Biochemist: Which surface does this minibinder cover? The target is a Thermomonas transcription factor zinc-finger domain-containing protein: MPNDATLPEALTCPKCQAQMRIQRYPENDAYRCEGCRGLWLPLMAHEQLEERAEQIDPEQYRGSSGPEPRTLMCPQCEFVPLIRMVDVEQPDLHFESCKECYGRYYDAGEFRQVSEDPSFLERLFGRD

The 64-residue starting binder is: PNNFEIVFKGNLVYVTLDSGSIKIYRFENGELELIEETDPEDELDEDDLEFILIQALRHHRRKQ

Predicted structure:
């Protein structure tokens, strides 16, 4: 699915309020925060850019970036809080998504870590 | 509710609403089935349930 043709060149980071700069790819766009290096992925981008995760998100993930579980606000939708999501089997990984525009926020390095295929060794040894 | 949090545990989906109430769904065959809740009067609307279902579908697609 193509992006909204009116995607802004910059957004305000929902975590640190620094400017996020658009990064364009053939499949979709991403926004990188110039302050905290967090990543905003608009509608469908997390699936469409998954194979480019190492290129897009080269940062090293260092775990949760904040002690305060403050509600982050969507950078694209006015007055819409992000929905926090966690898998108990990967408790250091979390992401926030907007229920209105379906964009997702990741901390620096987190998108690459979530996009890695944990079954690679299993397929190599025949364990699917 | 304006906000909630989602926790995935296997095929279970725990939704904590901003009121503090909790709903537990089982995700099977591409569908959510409500199996427990602490406050039946504290409902999720259709748009919120659709969002949760989509997140569950995406989450379990990666684990195939």
């Amino acid at each position: 699915m193509p992006n909204d043709a009116t995607l802004p060149e910059a957004l305000t980071c929902p975590k640190c309020q620094a400017q996020m700069r658009i990064q364009r790819y053939p499949e979709n766009d991403a926004y990188r925060c110039e302050g905290c290096r967090g990543l905003w992925l608009p509608l469908m981008a997390h699936e469409q850019l998954e194979e480019r995760a190492e290129q897009i998100d080269p940062e090293q993930y260092r775990g949760s970036s904040g002690p305060e579980p403050r509600t982050l606000m969507c950078p694209q939708c006015e007055f819409v809080p992000l929905i926090r999501m966690v898998d108990v089997e990967q408790p250091d990984l979390h992401f926030e998504s907007c229920k209105e525009c379906y964009g997702r926020y990741y901390d620096a390095g987190e998108f690459r870590q979530v996009s890695e295929d944990p079954s690679f060794l299993e397929r190599l040894f025949g364990r699917d | 509710p304006n906000n909630f949090e989602i926790v995935f545990k296997g095929n279970l989906v725990y939704v904590t609403l901003d009121s503090g109430s909790i709903k537990i769904y089982r995700f099977e065959n591409g569908e959510l089935e409500l199996i427990e809740e602490t406050d039946p009067e504290d409902e999720l609307d259709e748009d919120d349930l659709e969002f949760i279902l989509i997140q569950a579908l995406r989450h379990h697609r990666r684990k195939q």

Structural biologist: It covers an exposed strand edge and the face beside it. The binder's first strand pairs with the backbone of target Arg84, Val86 and Val88. Its helix lies across target Ile83, Met85 and Tyr102, with charged Glu47, Asp87 and Lys99 around them. All structures and binding effects here come from computation, not measurement.

Biochemist: The first trial combines Ile6Leu and Lys63Asn. Binder Ile6, in the strand, contacts target Ile83 and Met85, while helical Lys63 forms a salt bridge with target Asp87. Tell me what they do to affinity.

Structural biologist: They lower predicted affinity. Leu6 keeps the backbone pairing but loses Ile83, and neutral Asn63 gives up the salt bridge. Either loss could matter.

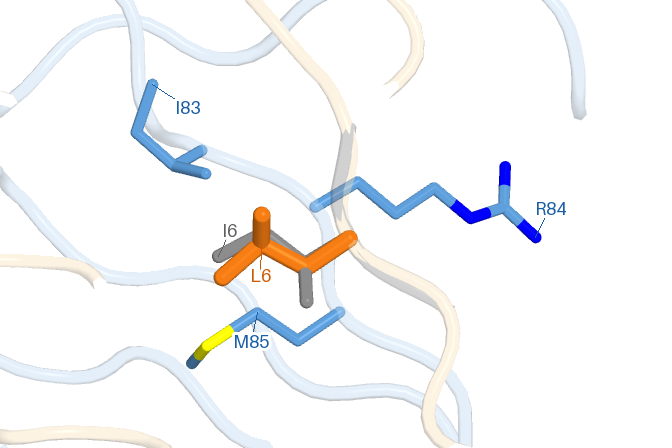
Ile6Leu beside target Ile83, Arg84 and Met85, with the old side chain gray, the new orange and target residues blue. Dashes in these pictures mark polar contacts in a single prediction; only those that persist from model to model count as bonds in the text.

Biochemist: In the binder's helix, Glu50 grazes target Tyr102, and Phe51 nestles among target Ile83, Ser97, Cys98, Lys99 and Tyr102. Verdict on Glu50Met with Phe51Met?

Structural biologist: Strongly detrimental, as modelled. The binder cannot be placed reliably. Losing the aromatic ring is a plausible cause, but the mutations aren't separated.

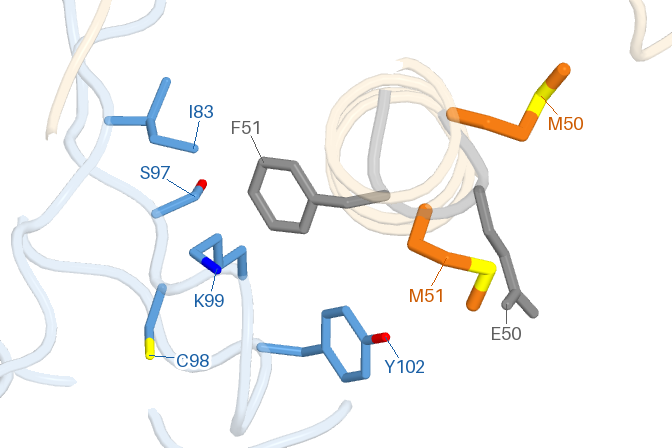
Phe51Met and Glu50Met near target Ile83, Lys99 and Tyr102.

Biochemist: Binder Arg58, also helical, forms a salt bridge with target Glu47. Can the Arg58Tyr variant out-bind the incumbent, still our starting design?

Structural biologist: Yes, it is predicted to, and it becomes the incumbent. Tyr58 rests against target His46 as well as Glu47. A broad ring contact may be worth more here than a charge pair competing with water.

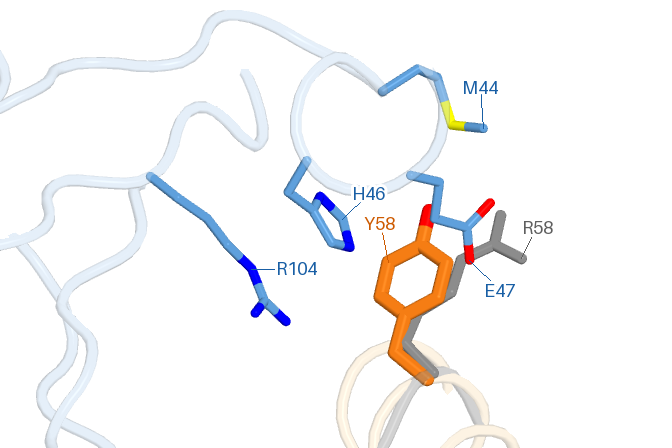
Arg58Tyr with target Met44, His46, Glu47 and Arg104.

Biochemist: Binder Phe8 pairs with the target strand and touches its Asp87, while helical Arg61 bridges to target Glu47. Does Phe8Leu with Arg61Ser reduce affinity?

Structural biologist: Yes, computed affinity decreases sharply. Leu8 retains the backbone hydrogen bonds but leaves Asp87, and Ser61 has no lasting contact. Lost packing and lost charge pairing may both contribute.

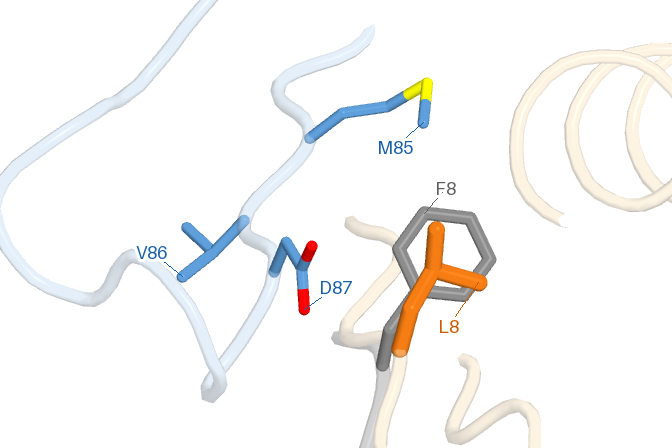
Phe8Leu beside target Met85, Val86 and Asp87.

Biochemist: Binder Glu50 only brushes target Tyr102, while His59, further along the helix, touches and hydrogen-bonds to target Asp87. Determine whether binding rises after Glu50Arg with His59Asn.

Structural biologist: Yes, predicted binding rises greatly, and both mutations join Tyr58 in the incumbent. Arg50 still only brushes Tyr102, and Asn59 keeps the hydrogen bond. Binder Arg62 gains target Gln90 and Val114, and binder Lys63 settles against Asp87. The smaller asparagine may let the helix end sit closer, though the charge reversal could also contribute.

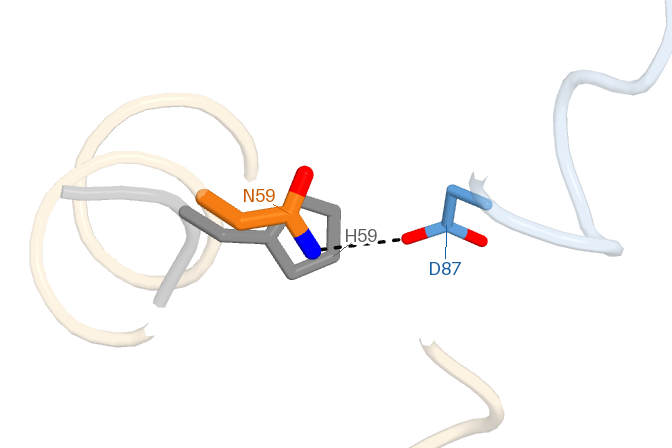
His59Asn beside target Asp87.

Biochemist: Binder Tyr58 lies against target His46 and Glu47. What does Tyr58Phe do to affinity?

Structural biologist: It leaves modelled affinity about unchanged, so Tyr58 stays. Phenylalanine keeps those contacts and adds target Met44, suggesting that the ring matters more than the hydroxyl.

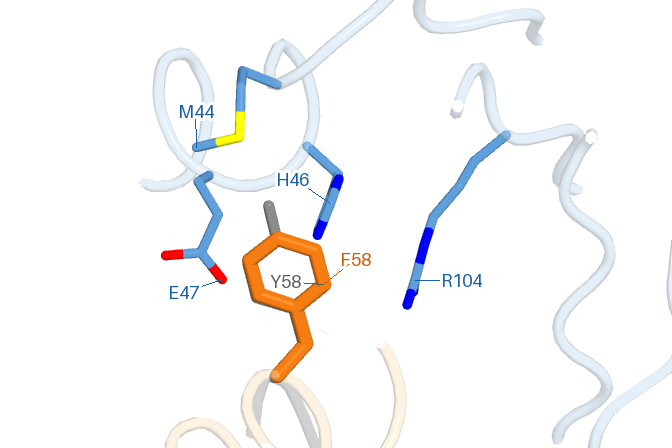
Tyr58Phe with target Met44, His46 and Glu47.

Biochemist: From the binder's helix, Asp48 forms a salt bridge with target Lys99, and Arg61 with target Glu47. Verdict on Asp48Gln with Arg61Pro?

Structural biologist: Highly detrimental in the prediction. Both bridges disappear, and binder Arg62 loses target Gln90 and Val114. Proline lacks the backbone hydrogen that a helix needs, so distortion may compound the missing charges.

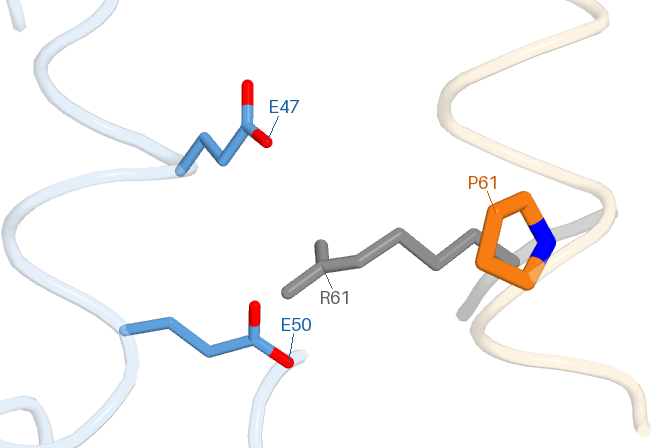
Arg61Pro near the target's Glu47 and Glu50.

Biochemist: In the helix, binder Gln55 contacts target Met85 and hydrogen-bonds to target Arg104, while Asn59 bonds to target Asp87. Can Gln55Arg with Asn59Leu out-bind the incumbent?

Structural biologist: No, it is expected to fall far short, and no trustworthy bound arrangement emerges. Arginine might repel Arg104, and leucine's side chain cannot hydrogen-bond to Asp87.

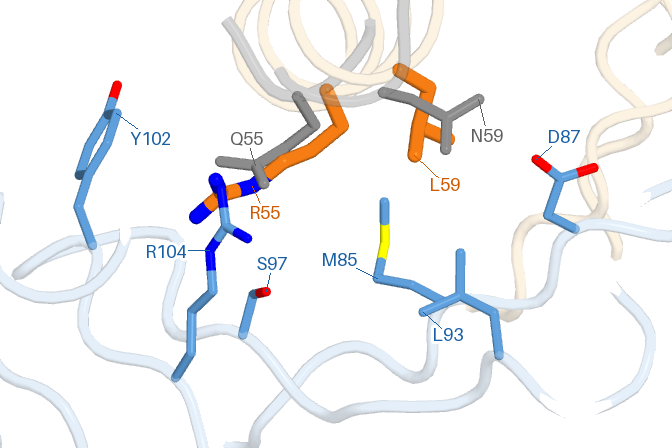
Gln55Arg and Asn59Leu near target Met85, Asp87 and Arg104.

Biochemist: Binder Lys63 now forms salt bridges with target Asp87 and Glu89. Does Lys63Ala reduce affinity?

Structural biologist: Yes, predicted affinity decreases. Alanine makes no persistent contact. As a lone mutation, it suggests that a long, positive side chain is useful beside this acidic patch.

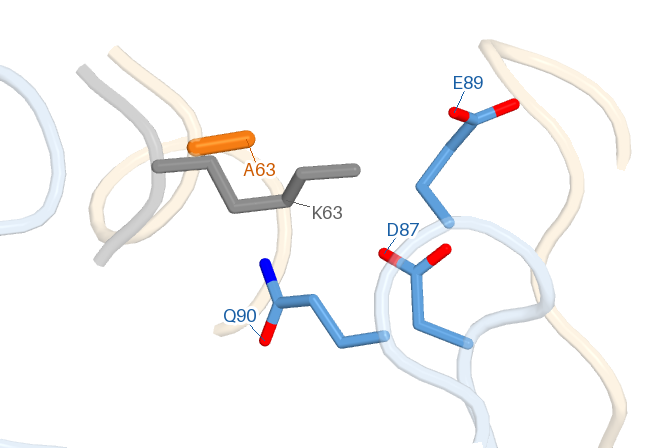
Lys63Ala with target Asp87, Glu89 and Gln90.

Biochemist: Binder Asn59 donates a hydrogen bond to target Asp87. Determine whether binding rises after Asn59Glu.

Structural biologist: No, computed binding falls. Glu59 touches Asp87 but brings negative charges together. That repulsion probably outweighs gains elsewhere, including binder Phe8 reaching target Met85.

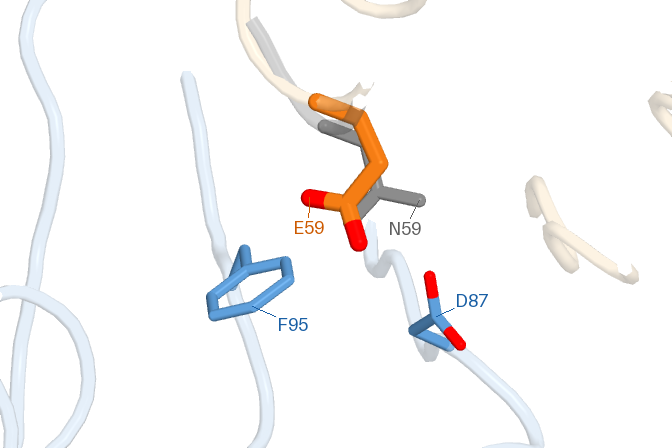
Asn59Glu beside target Asp87 and Phe95.

Biochemist: Binder Gln55 meets target Met85 and Arg104. Near the helix end, Arg62 hydrogen-bonds to target Gln90 and leans on target Phe95 and Val114. Tell me what Gln55Val with Arg62Ile does to affinity.

Structural biologist: The pair lowers predicted affinity greatly. Val55 keeps Met85 but loses the Arg104 bond, Ile62 disengages, and binder Arg61 loses its salt bridge. These shorter, branched side chains cannot hydrogen-bond and may also suit the helix less well.

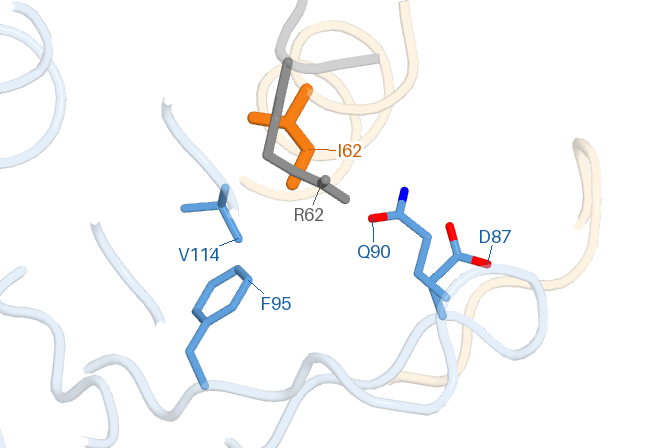
Arg62Ile near target Gln90, Phe95 and Val114.

Biochemist: Asn3, in the binder's opening loop, touches target Pro81. Verdict on Asn3His?

Structural biologist: Neutral, as modelled, so the incumbent stays. His3 adds target Thr71 and Ile83, but binder Arg61 loses target Glu47 and binder Arg62 loses target Val114. The gains and losses may cancel.

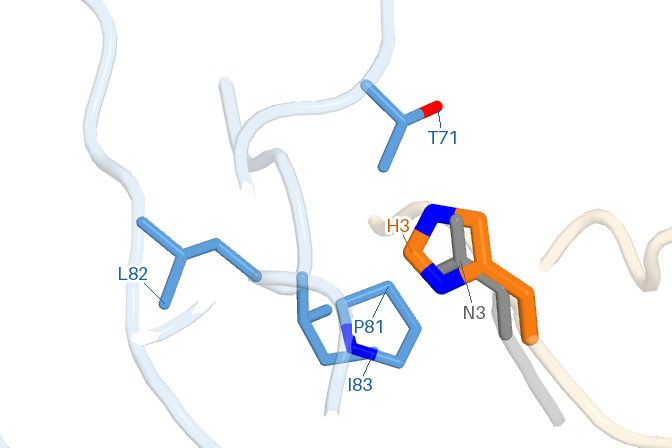
Asn3His with target Thr71, Pro81 and Ile83.

Biochemist: Binder Phe51 occupies the patch around target Ile83 and Tyr102, and Gln55 bonds to target Arg104. Can Phe51Ser with Gln55Leu out-bind the incumbent?

Structural biologist: No, its predicted binding falls far short. The complex is too uncertain for reading contacts. Removing a large nonpolar ring together with a hydrogen-bonding amide plausibly undermines the helix's footing.

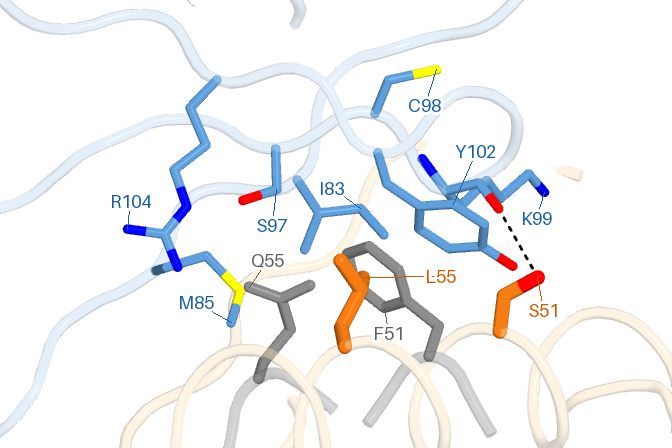
Phe51Ser and Gln55Leu near target Ile83, Met85, Tyr102 and Arg104.

Biochemist: This trial takes Phe8Leu alone. Binder Phe8 pairs with target Val86 and Val88 and lies against Asp87. Does the mutation reduce affinity?

Structural biologist: Yes, modelled affinity decreases steeply. The backbone pairing survives, but target Asp87 loses its packing with binder residues 8 and 63 and its hydrogen bond to binder Asn59. The ring may organize this cluster, and its loss could suffice to explain the earlier trial with Arg61Ser.

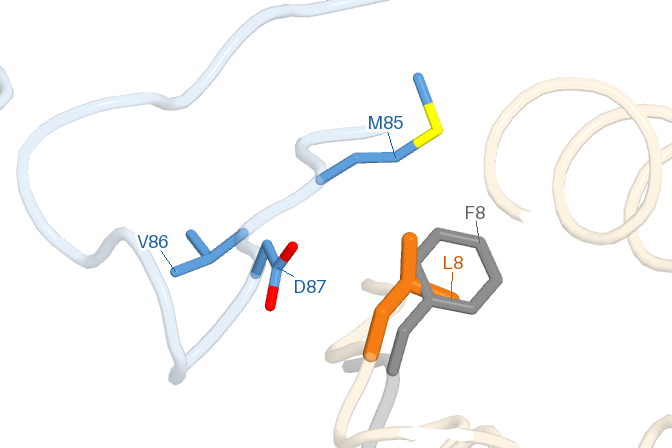
Phe8Leu with target Met85, Val86 and Asp87.

Biochemist: Binder Asp48 bridges to target Lys99, which Phe51 also contacts, along with the patch around target Tyr102. Does binding rise after Asp48Glu with Phe51Pro?

Structural biologist: No, it is predicted to fall a long way, with no dependable placement of the binder. Glutamate preserves the charge, so I suspect proline, which removes the ring and strains helices. This trial doesn't isolate it, though.

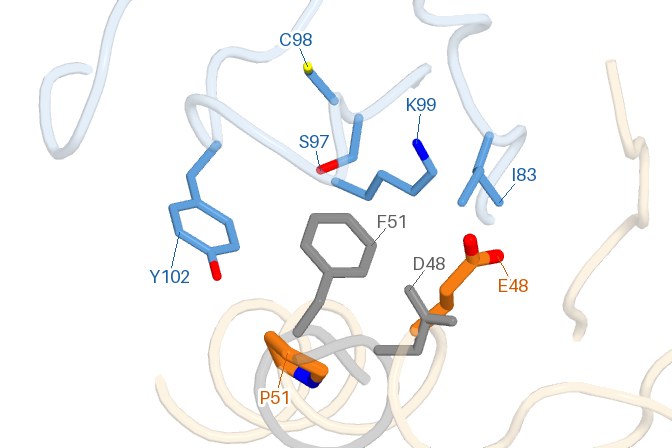
Phe51Pro and Asp48Glu near target Ile83, Lys99 and Tyr102.

Biochemist: Leu57, in the binder's helix, has no stable contact with the target. Tell me what Leu57Met does to affinity.

Structural biologist: It leaves computed affinity essentially unchanged and isn't kept. Met57 doesn't engage the target either, which probably explains the tolerance, although binder Arg62 slips off target Val114.

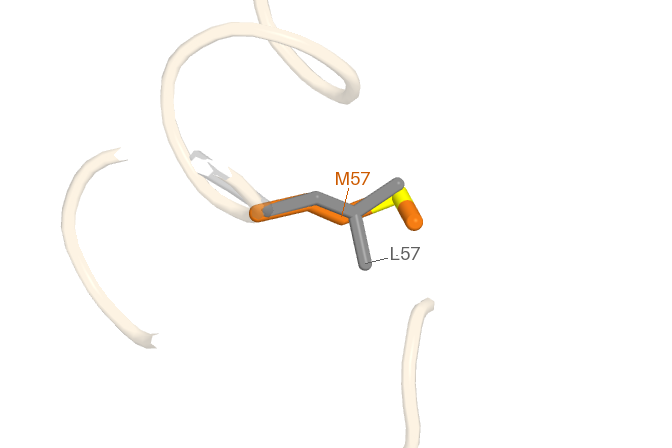
Leu57Met, with no target residue near enough to draw.

Biochemist: Binder Phe51 sits against target Ile83, Tyr102 and their neighbours, and Asn59 bonds to target Asp87. Verdict on Phe51Trp with Asn59Asp?

Structural biologist: Severely detrimental, by prediction. Trp51 adds target Met85 and a hydrogen bond to the target's Cys98 backbone. But Asp59 puts negative charge beside Asp87, and binder Lys63 loses its bridge to target Glu89. Repulsion would fit the Asn59Glu result, while tryptophan's own effect remains unknown.

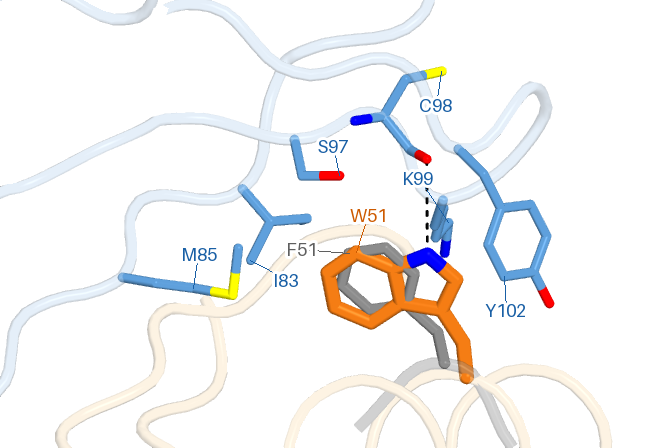
Phe51Trp among target Ile83, Met85, Cys98 and Tyr102.

Biochemist: Binder Phe8 provides strand pairing and contact with target Asp87. Can the Phe8Ile variant out-bind the incumbent?

Structural biologist: No, it falls far short in the prediction. Ile8 keeps the pairing but contacts target Met85 instead of Asp87, and binder Lys63 also loses its packing against Asp87. As with leucine, a nonpolar side chain without the flat ring seems insufficient.

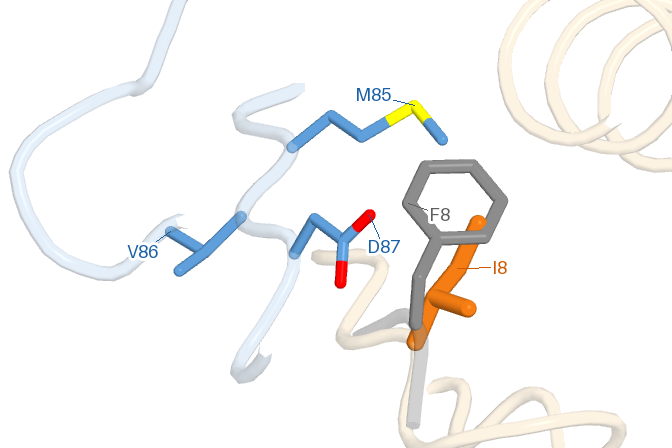
Phe8Ile beside target Met85, Val86 and Asp87.

Biochemist: Which design is best overall?

Structural biologist: The one carrying Glu50Arg, Arg58Tyr and His59Asn. It is predicted to bind far better than the start, with a confidently modelled interface. Its sequence is: PNNFEIVFKGNLVYVTLDSGSIKIYRFENGELELIEETDPEDELDEDDLRFILIQALYNHRRKQ

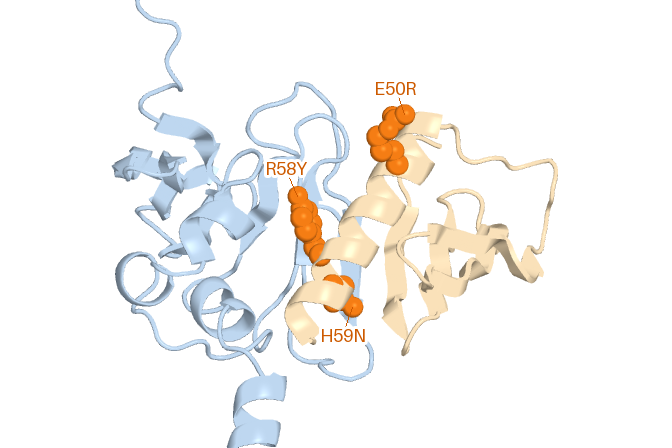
The final complex, with the target pale blue, the binder pale orange and side chains that differ from the start as orange spheres.

Biochemist: So what does this target want from a binder?

Structural biologist: The predictions favor a strand that pairs with the target's edge through binder Ile6 and Phe8, with an aromatic ring at position 8. Along the binder's helix, they favor Phe51 against target Ile83 and Tyr102, and Gln55 reaching target Arg104, although these positions change only in paired mutations. At binder position 58, either tyrosine or phenylalanine suits target His46 and Glu47.

Around target Asp87, they favor a small neutral hydrogen-bond donor at binder position 59 and a positive side chain at 63. With less direct evidence, they support keeping binder Asp48 opposite target Lys99, Arg61 opposite target Glu47, and Arg62 beside target Gln90. They argue against acids at binder position 59, leucine or isoleucine at 8, and probably proline in the helix. Extra contacts alone don't ensure better predicted binding.